# Mutating a minibinder against a 2Fe-2S ferredoxin-type protein

The target is a 2Fe-2S ferredoxin-type domain-containing protein from Pseudomonadota.

Target sequence: MPRIKFVEHDGTVHEVDVDSGSSLMKAAIDNLVPGIDADCGGECSCATCHVVLTDDWFKRLGSPVDREEEMLDMNPERRDTSRLSCQIRISEELEGIEVLLPEFQF

Starting binder: SEERRLMKEIADIAGELGRELYKLAKRDPEARRLLKKLKRDFRRIMRIYAERLGGLRELAREFARDAAEIRAFLERKRAQ

Structure prediction before any mutation:
């Protein structure tokens, strides 16, 4: 079970161990991590599961593409290393990933 | 496209206004109400925009599958 580190804007850390196969968004919701609204339930149609990755993890996971890119482009809070957490599948490769939660979700 | 440009303009306005309202919302009930309204309106627009993107892509895939079936049928008729 990879360990995921969700970090709120104020620095509050939520470390959770999560089974492979579910999304990063689902992991946050199931573990009561605040700051992700998931308004559309992970269908990549609302961008309310917006998270920010460290530069290292962003390079490892790759840039958003297709529908994710289009939705992120319309998110006014988008940063260089932004991803939609519903589009990131949990695998053993994510062990120790640091996931930054923006202060404001649209 | 014109639609994408319009959506981007809406997103920029929402971002500007949302950030200002967010600063005030902790202490100002009217700012909190307006922020809630702004977020609701923006999320509705985003959902419609996403549906057009997703709907078109899904319909295009469905069309491609049907076109392949039709093409296969026509090839069989030519061989007869």
């Amino acid at each position: 079970m990879p360990r995921i580190k969700f970090v709120e804007h104020d620095g509050t850390v939520h470390e959770v161990d999560v089974d492979s196969g579910s999304s990063l968004m689902k992991a946050a919701i199931d573990n009561l991590v605040p700051g992700i609204d998931a308004d559309c339930g992970g269908e990549c149609s609302c961008a309310t599961c917006h998270v920010v990755l460290t530069d290292d993890w962003f390079k490892r996971l790759g840039s958003p593409v297709d529908r994710e890119e289009e939705m992120l482009d319309m998110n006014p809070e988008r940063r260089d290393t932004s991803r939609l957490s519903c589009q990131i599948r949990i695998s053993e490769e994510l062990e120790g990933i640091e996931v930054l939660l923006p202060e404001f979700q649209f | 496209s014109e639609e994408r440009r319009l959506m981007k303009e809406i997103a920029d306005i929402a971002g500007e206004l949302g950030r200002e309202l967010y600063k005030l919302a902790k202490r100002d009930p009217e700012a909190r109400r307006l922020l809630k309204k702004l977020k609701r309106d923006f999320r509705r627009i985003m959902r419609i925009y996403a549906e057009r993107l997703g709907g078109l892509r899904e319909l295009a895939r469905e069309f491609a599958r049907d076109a392949a079936e039709i093409r296969a049928f026509l090839e069989r008729k030519r061989a007869q």

All structures and binding outcomes here are computed predictions, and none has been measured in the lab.

## Helix 2 and the loop after it

Round 1 pairs Lys36Glu in the binder's helix 2 with Gly54Pro in the following loop, and is predicted to strengthen binding greatly. Neither new residue keeps a contact with the target, and Gly54 only grazed target Arg67. Binder Tyr49 now lies against target Glu70 and hydrogen-bonds to it, while binder Arg4 and Leu53 let go of that glutamate. Proline may stiffen the loop, but neither mutation can be credited alone. This design becomes the reference.

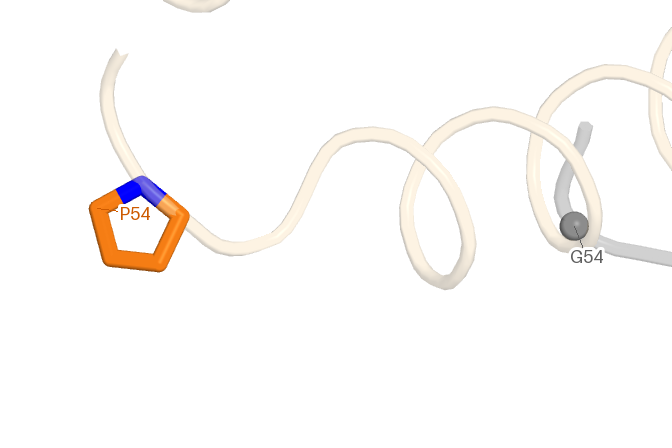
Gly54Pro, with the old binder overlaid on the new pose, in the close-up colours of gray for old, orange for new and blue for target residues (none near enough to draw here). These views use one predicted model apiece and draw its polar contacts as dashes; the description keeps to bonds found in a majority of the models.

Round 2, Phe42Trp with Arg47Gly in helix 2, comes out far behind in the prediction. Tryptophan keeps phenylalanine's contacts with target Pro76 and Phe106 and reaches Met74, but binder Ala11 loses Met74. Glycine gives up arginine's light touch on target Asp39 and may also loosen the helix.

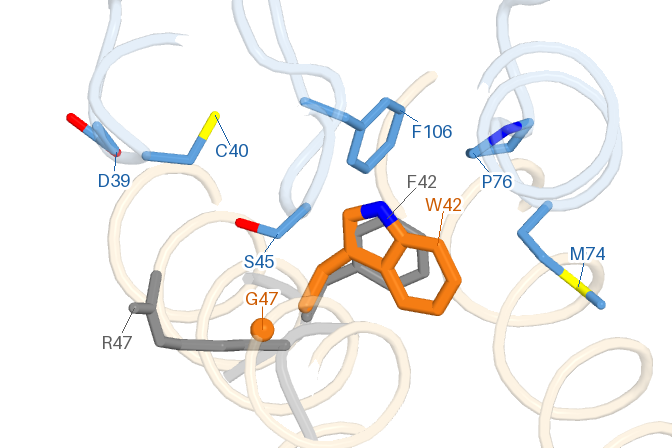
Phe42Trp and Arg47Gly beside target Asp39, Ser45, Met74, Pro76 and Phe106.

## Helix 1 and the surface around target Met74

In round 3, Lys8Asn in helix 1 is expected to reduce affinity sharply. Lysine hydrogen-bonds to the backbone of target Asp73 and rests against Met74, whereas asparagine only brushes Met74. Binder Ala11 also loses Met74. The shorter side chain probably cannot reach far enough to do both jobs.

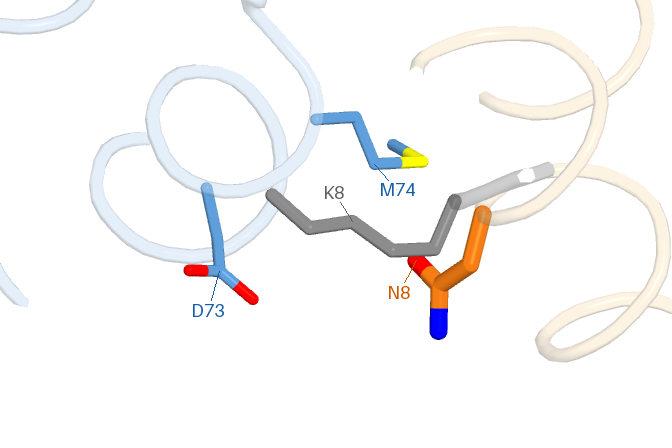
Lys8Asn next to target Asp73 and Met74.

Round 4 combines Asp12Tyr with Phe42Tyr and is predicted to weaken binding. Position 12 stays off the target either way. Tyr42 hydrogen-bonds to the backbone of target Met74 and keeps Phe106 but loses Pro76, while binder Ala11 again loses Met74. The new hydrogen bond may be a poor trade for nonpolar contact, though Tyr12 could contribute too.

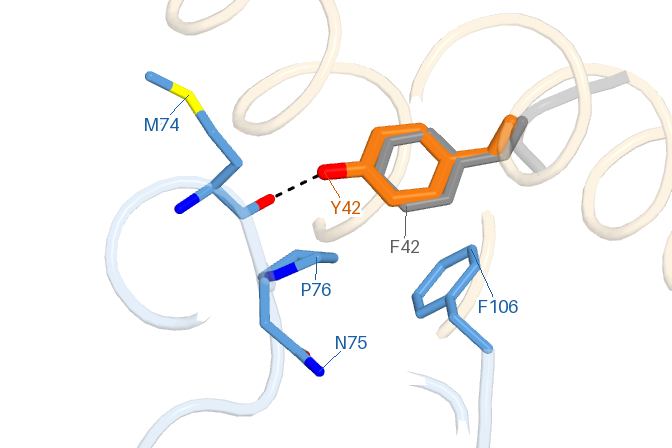
Phe42Tyr among target Met74, Asn75, Pro76 and Phe106.

Round 5 tries Ile13Thr, and predicted binding is about the same. Neither side chain at this helix 1 position engages the target, so the reference stays.

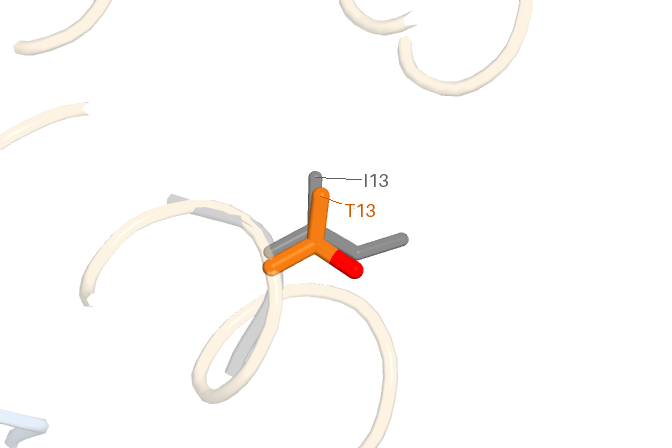
Ile13Thr, with no target residue near enough to show.

With Met7Phe and Gly15Val in helix 1, round 6 falls far behind in the prediction. Phe7 contacts target Met74 as methionine did, and Val15 presses against Pro76 and Phe106, which glycine only skimmed. Yet binder Lys8 loses Asp73 and Met74, and Ala11 loses Met74. The added bulk may prop helix 1 away from the target.

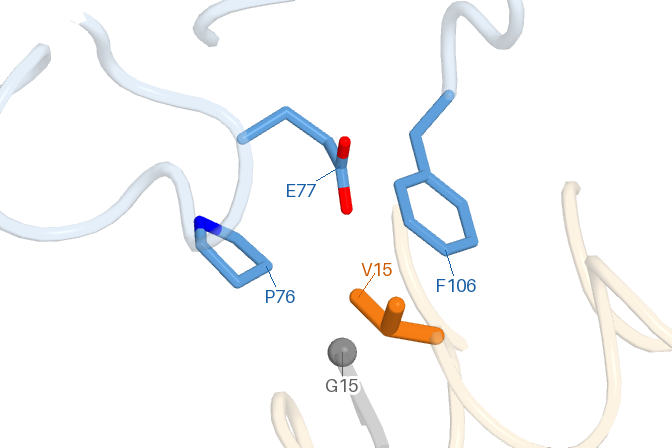
Gly15Val facing target Pro76, Glu77 and Phe106.

Round 7 makes Ala14Trp and Tyr49Met, and a large drop in affinity is expected. Trp14 extends alanine's contact with target Phe106 to Phe104. Met49, however, keeps none of tyrosine's hold on target Glu70, Met71 and Met74, and binder Lys8 and Ala11 lose their contacts too. Crowding at 14 and the missing ring at 49 are both plausible causes.

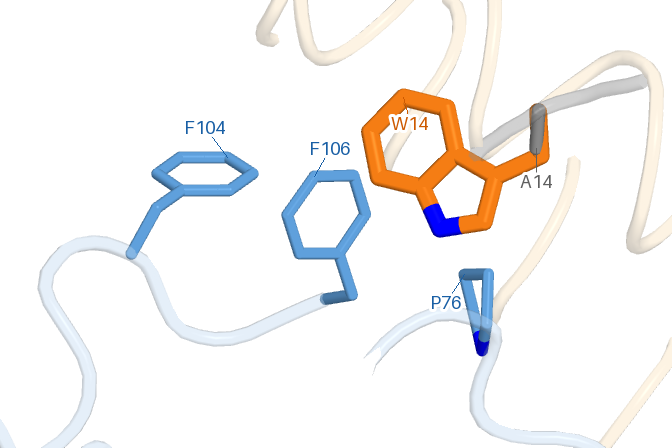
Ala14Trp near target Pro76, Phe104 and Phe106.

## The target's C-terminal tail and its neighbours

Round 8, Gly18Gln with Arg43Phe, comes out behind in the prediction. Gln18 in helix 1 reaches target Phe104 and Phe106, though binder Leu35 and Lys39 lose Phe104. Arg43 in helix 2 formed salt bridges with target Asp37 and Asp39, hydrogen-bonded to the Phe106 backbone and leaned on Thr48 and Phe106. Phenylalanine keeps only Thr48. An uncharged ring seems ill suited to this acidic patch, although the mutation is not tested alone.

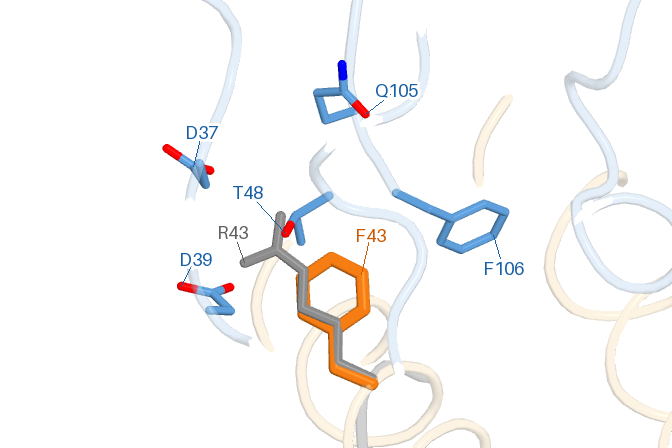
Arg43Phe with target Asp37, Asp39, Thr48, Gln105 and Phe106.

Tyr22Trp and Tyr49His, in round 9, are predicted to weaken binding. Trp22 in helix 1 stays against target Glu103 and Phe104 and adds a hydrogen bond to Glu103. His49 preserves the hydrogen bond to target Glu70 but not tyrosine's close fit against Glu70, Met71 and Met74, and binder Ala11 loses Met74. As in round 7, this suggests that tyrosine's broad ring matters at 49.

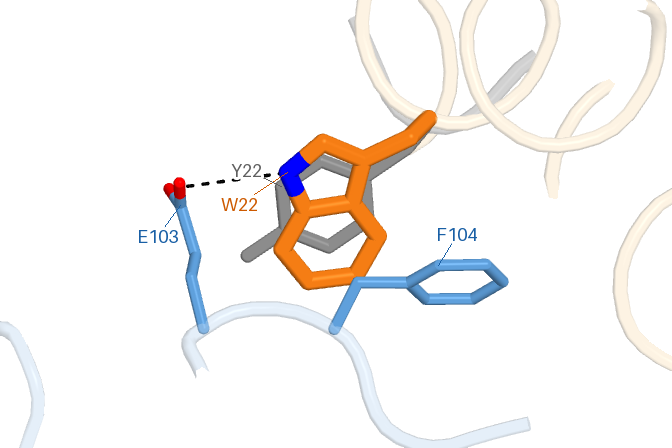
Tyr22Trp alongside target Glu103 and Phe104.

Round 10 introduces Leu35Phe in helix 2, which is expected to enhance affinity. Both residues contact target Phe104, but an aromatic ring may fit that partner better. Binder Arg19 also settles against target Glu77 and Arg43 hydrogen-bonds to the Gln105 backbone, while Lys39 leaves Phe104. This is the new reference, carrying Leu35Phe, Lys36Glu and Gly54Pro.

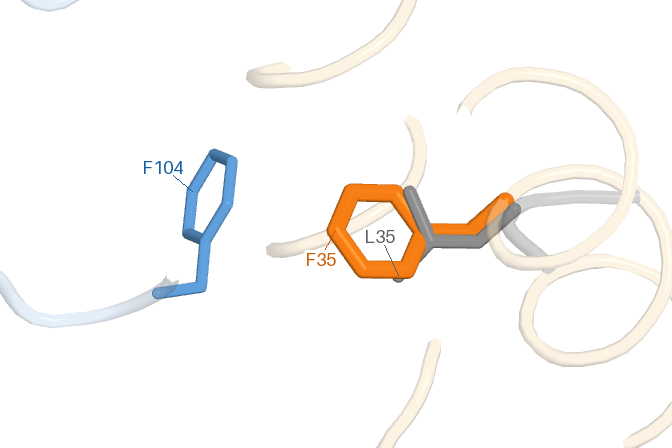
Leu35Phe against target Phe104.

## The two ends of helix 1

In round 11, Lys8Phe lowers predicted affinity. The ring lies on target Asp73 and Met74 but cannot make lysine's hydrogen bond to the Asp73 backbone. Farther along, binder Tyr22 loses the hydrogen bond it makes to target Glu103 in the current reference. Taken with round 3, this suggests position 8 needs both reach and a hydrogen-bond donor.

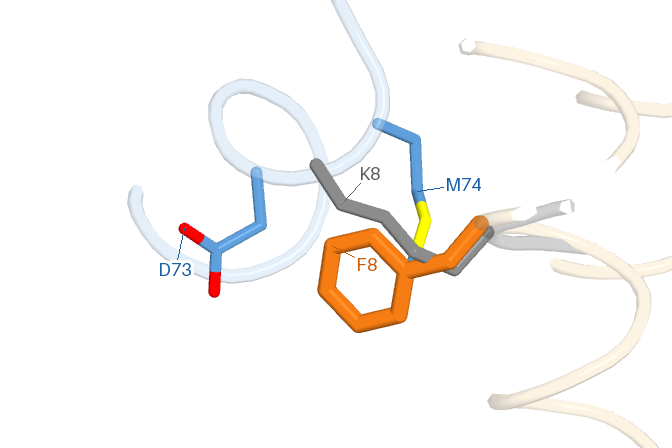
Lys8Phe beside target Asp73 and Met74.

Round 12 tests Tyr22His, with no clear change in predicted binding. Histidine sits against target Glu103 and Phe104 and hydrogen-bonds to Glu103, just as tyrosine does, so either polar ring appears adequate. The reference keeps Tyr22.

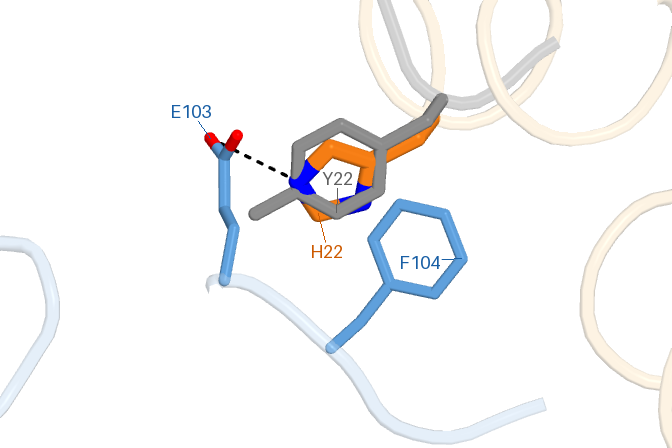
Tyr22His with target Glu103 and Phe104.

Round 13 combines Tyr22His with Pro29Ala and comes out level in the prediction. His22 again reproduces tyrosine's contacts, and position 29 in helix 2 lies off the interface. Binder Arg43 picks up a salt bridge with target Asp39, without evident benefit.

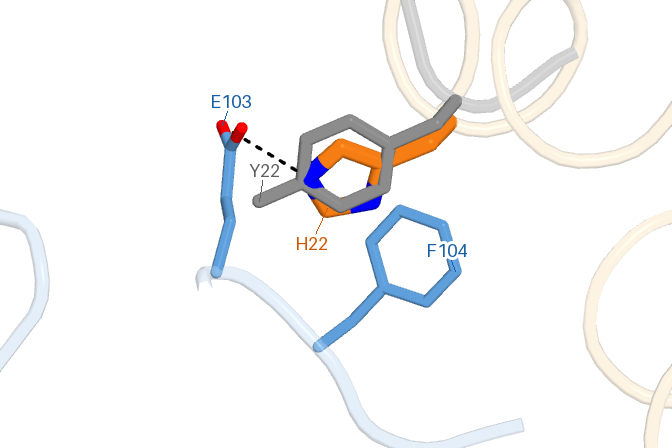
Tyr22His near target Glu103 and Phe104.

## The middle of the interface and its outskirts

Phe42Trp on its own, in round 14, is predicted to weaken binding. The larger ring touches target Met74 and Phe106 but loses Pro76. Binder Ala11 loses Met74, Arg43 stops leaning on Phe106, and Tyr22 loses its hydrogen bond to Glu103, although Lys8 gains a salt bridge with Asp73. Tryptophan probably crowds its neighbours, which may also explain part of round 2.

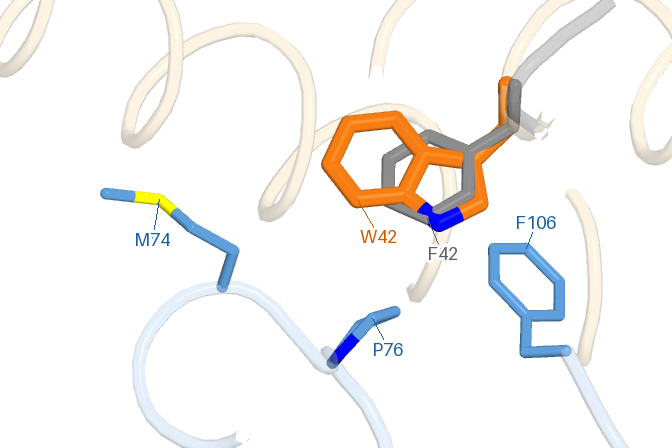
Phe42Trp among target Met74, Pro76 and Phe106.

Round 15, Glu75Ala, leaves expected affinity about where it was. This helix 3 position has no lasting contact with the target before or after, and the mutation is not kept.

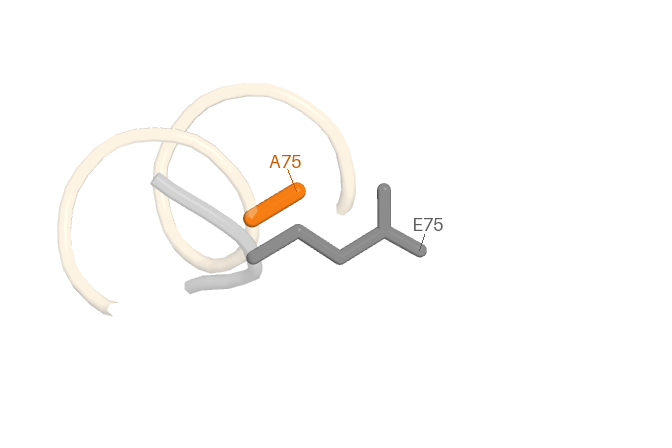
Glu75Ala, with no target residue close enough to draw.

Round 16 makes Phe42Glu, and predicted binding is much weaker. Glutamate keeps target Phe106 but loses Pro76, and binder Tyr22 and Arg43 suffer the same losses as in round 14. Binder Glu51 also ends up near the like-charged target Glu43. Placing a carboxylate among nonpolar side chains is likely costly.

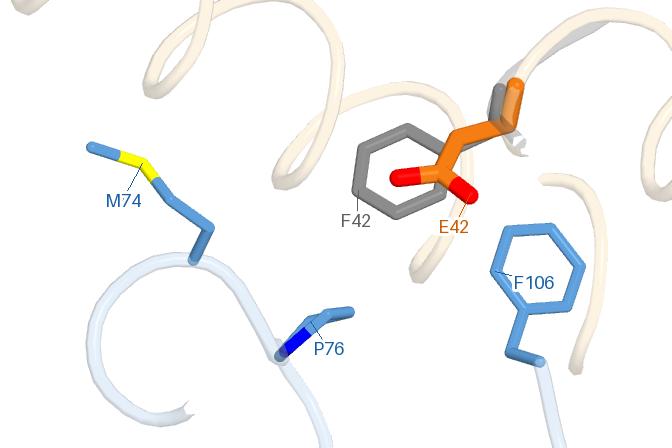
Phe42Glu facing target Met74, Pro76 and Phe106.

Round 17 pairs Tyr22His with Lys23Arg and roughly ties the reference in the prediction. His22 still lies against target Glu103 and Phe104, this time without the hydrogen bond, which suggests that bond is dispensable. Position 23 stays clear of the target with either side chain.

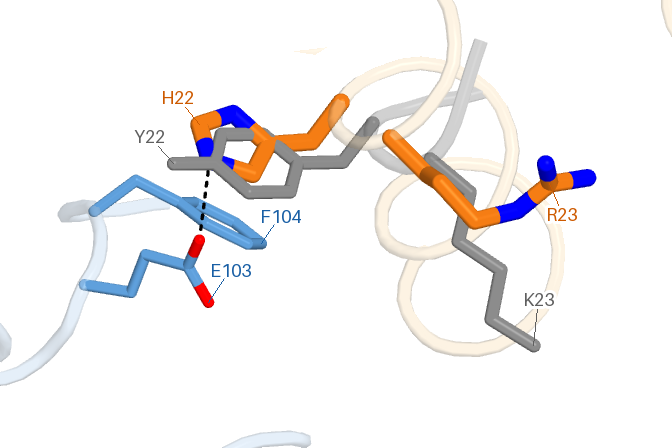
Tyr22His and Lys23Arg, shown with target Glu103 and Phe104.

## What the target wants from a binder

The best design is the round 10 reference, carrying Leu35Phe, Lys36Glu and Gly54Pro. It is predicted to bind far more strongly than the start, with a confidently modelled interface.

Final binder: SEERRLMKEIADIAGELGRELYKLAKRDPEARRLFEKLKRDFRRIMRIYAERLPGLRELAREFARDAAEIRAFLERKRAQ

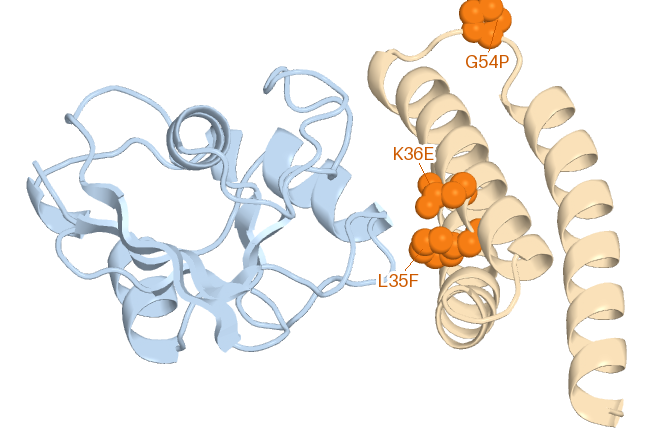
The final complex, with the target pale blue, the binder pale orange and the side chains that differ from the start as orange spheres.

The predictions favor a close nonpolar fit over the target's Met71, Met74, Pro76, Phe104 and Phe106. Binder Arg4, Met7, Lys8, Ala11, Met46 and Tyr49 surround Met74, and every round that breaks the Ala11 contact is predicted to weaken binding. Phenylalanine beats the alternatives tried at binder position 42, against Pro76 and Phe106, and beats leucine at 35, against Phe104.

Around this patch, they favor long basic side chains and hydrogen-bond donors. Binder Lys8 reaches the backbone of target Asp73, Arg43 ties Asp37 to the tail's backbone, and Tyr49 bonds to Glu70. Binder Arg4, Arg19, Arg47 and Arg52 pair with target Asp73, Glu77, Asp39 and Glu70, respectively. Position 22 accepts tyrosine or histidine. Glu36 and Pro54 are favored as a pair, though neither holds the target directly.

The clearest things to avoid are asparagine or phenylalanine at binder position 8, and tryptophan or glutamate at 42. Paired mutations also caution against extra bulk at 7, 14, 15 and 18, and against replacing Arg43, Arg47 or Tyr49. The substitutions tried away from the interface at 13, 23, 29 and 75 make little predicted difference.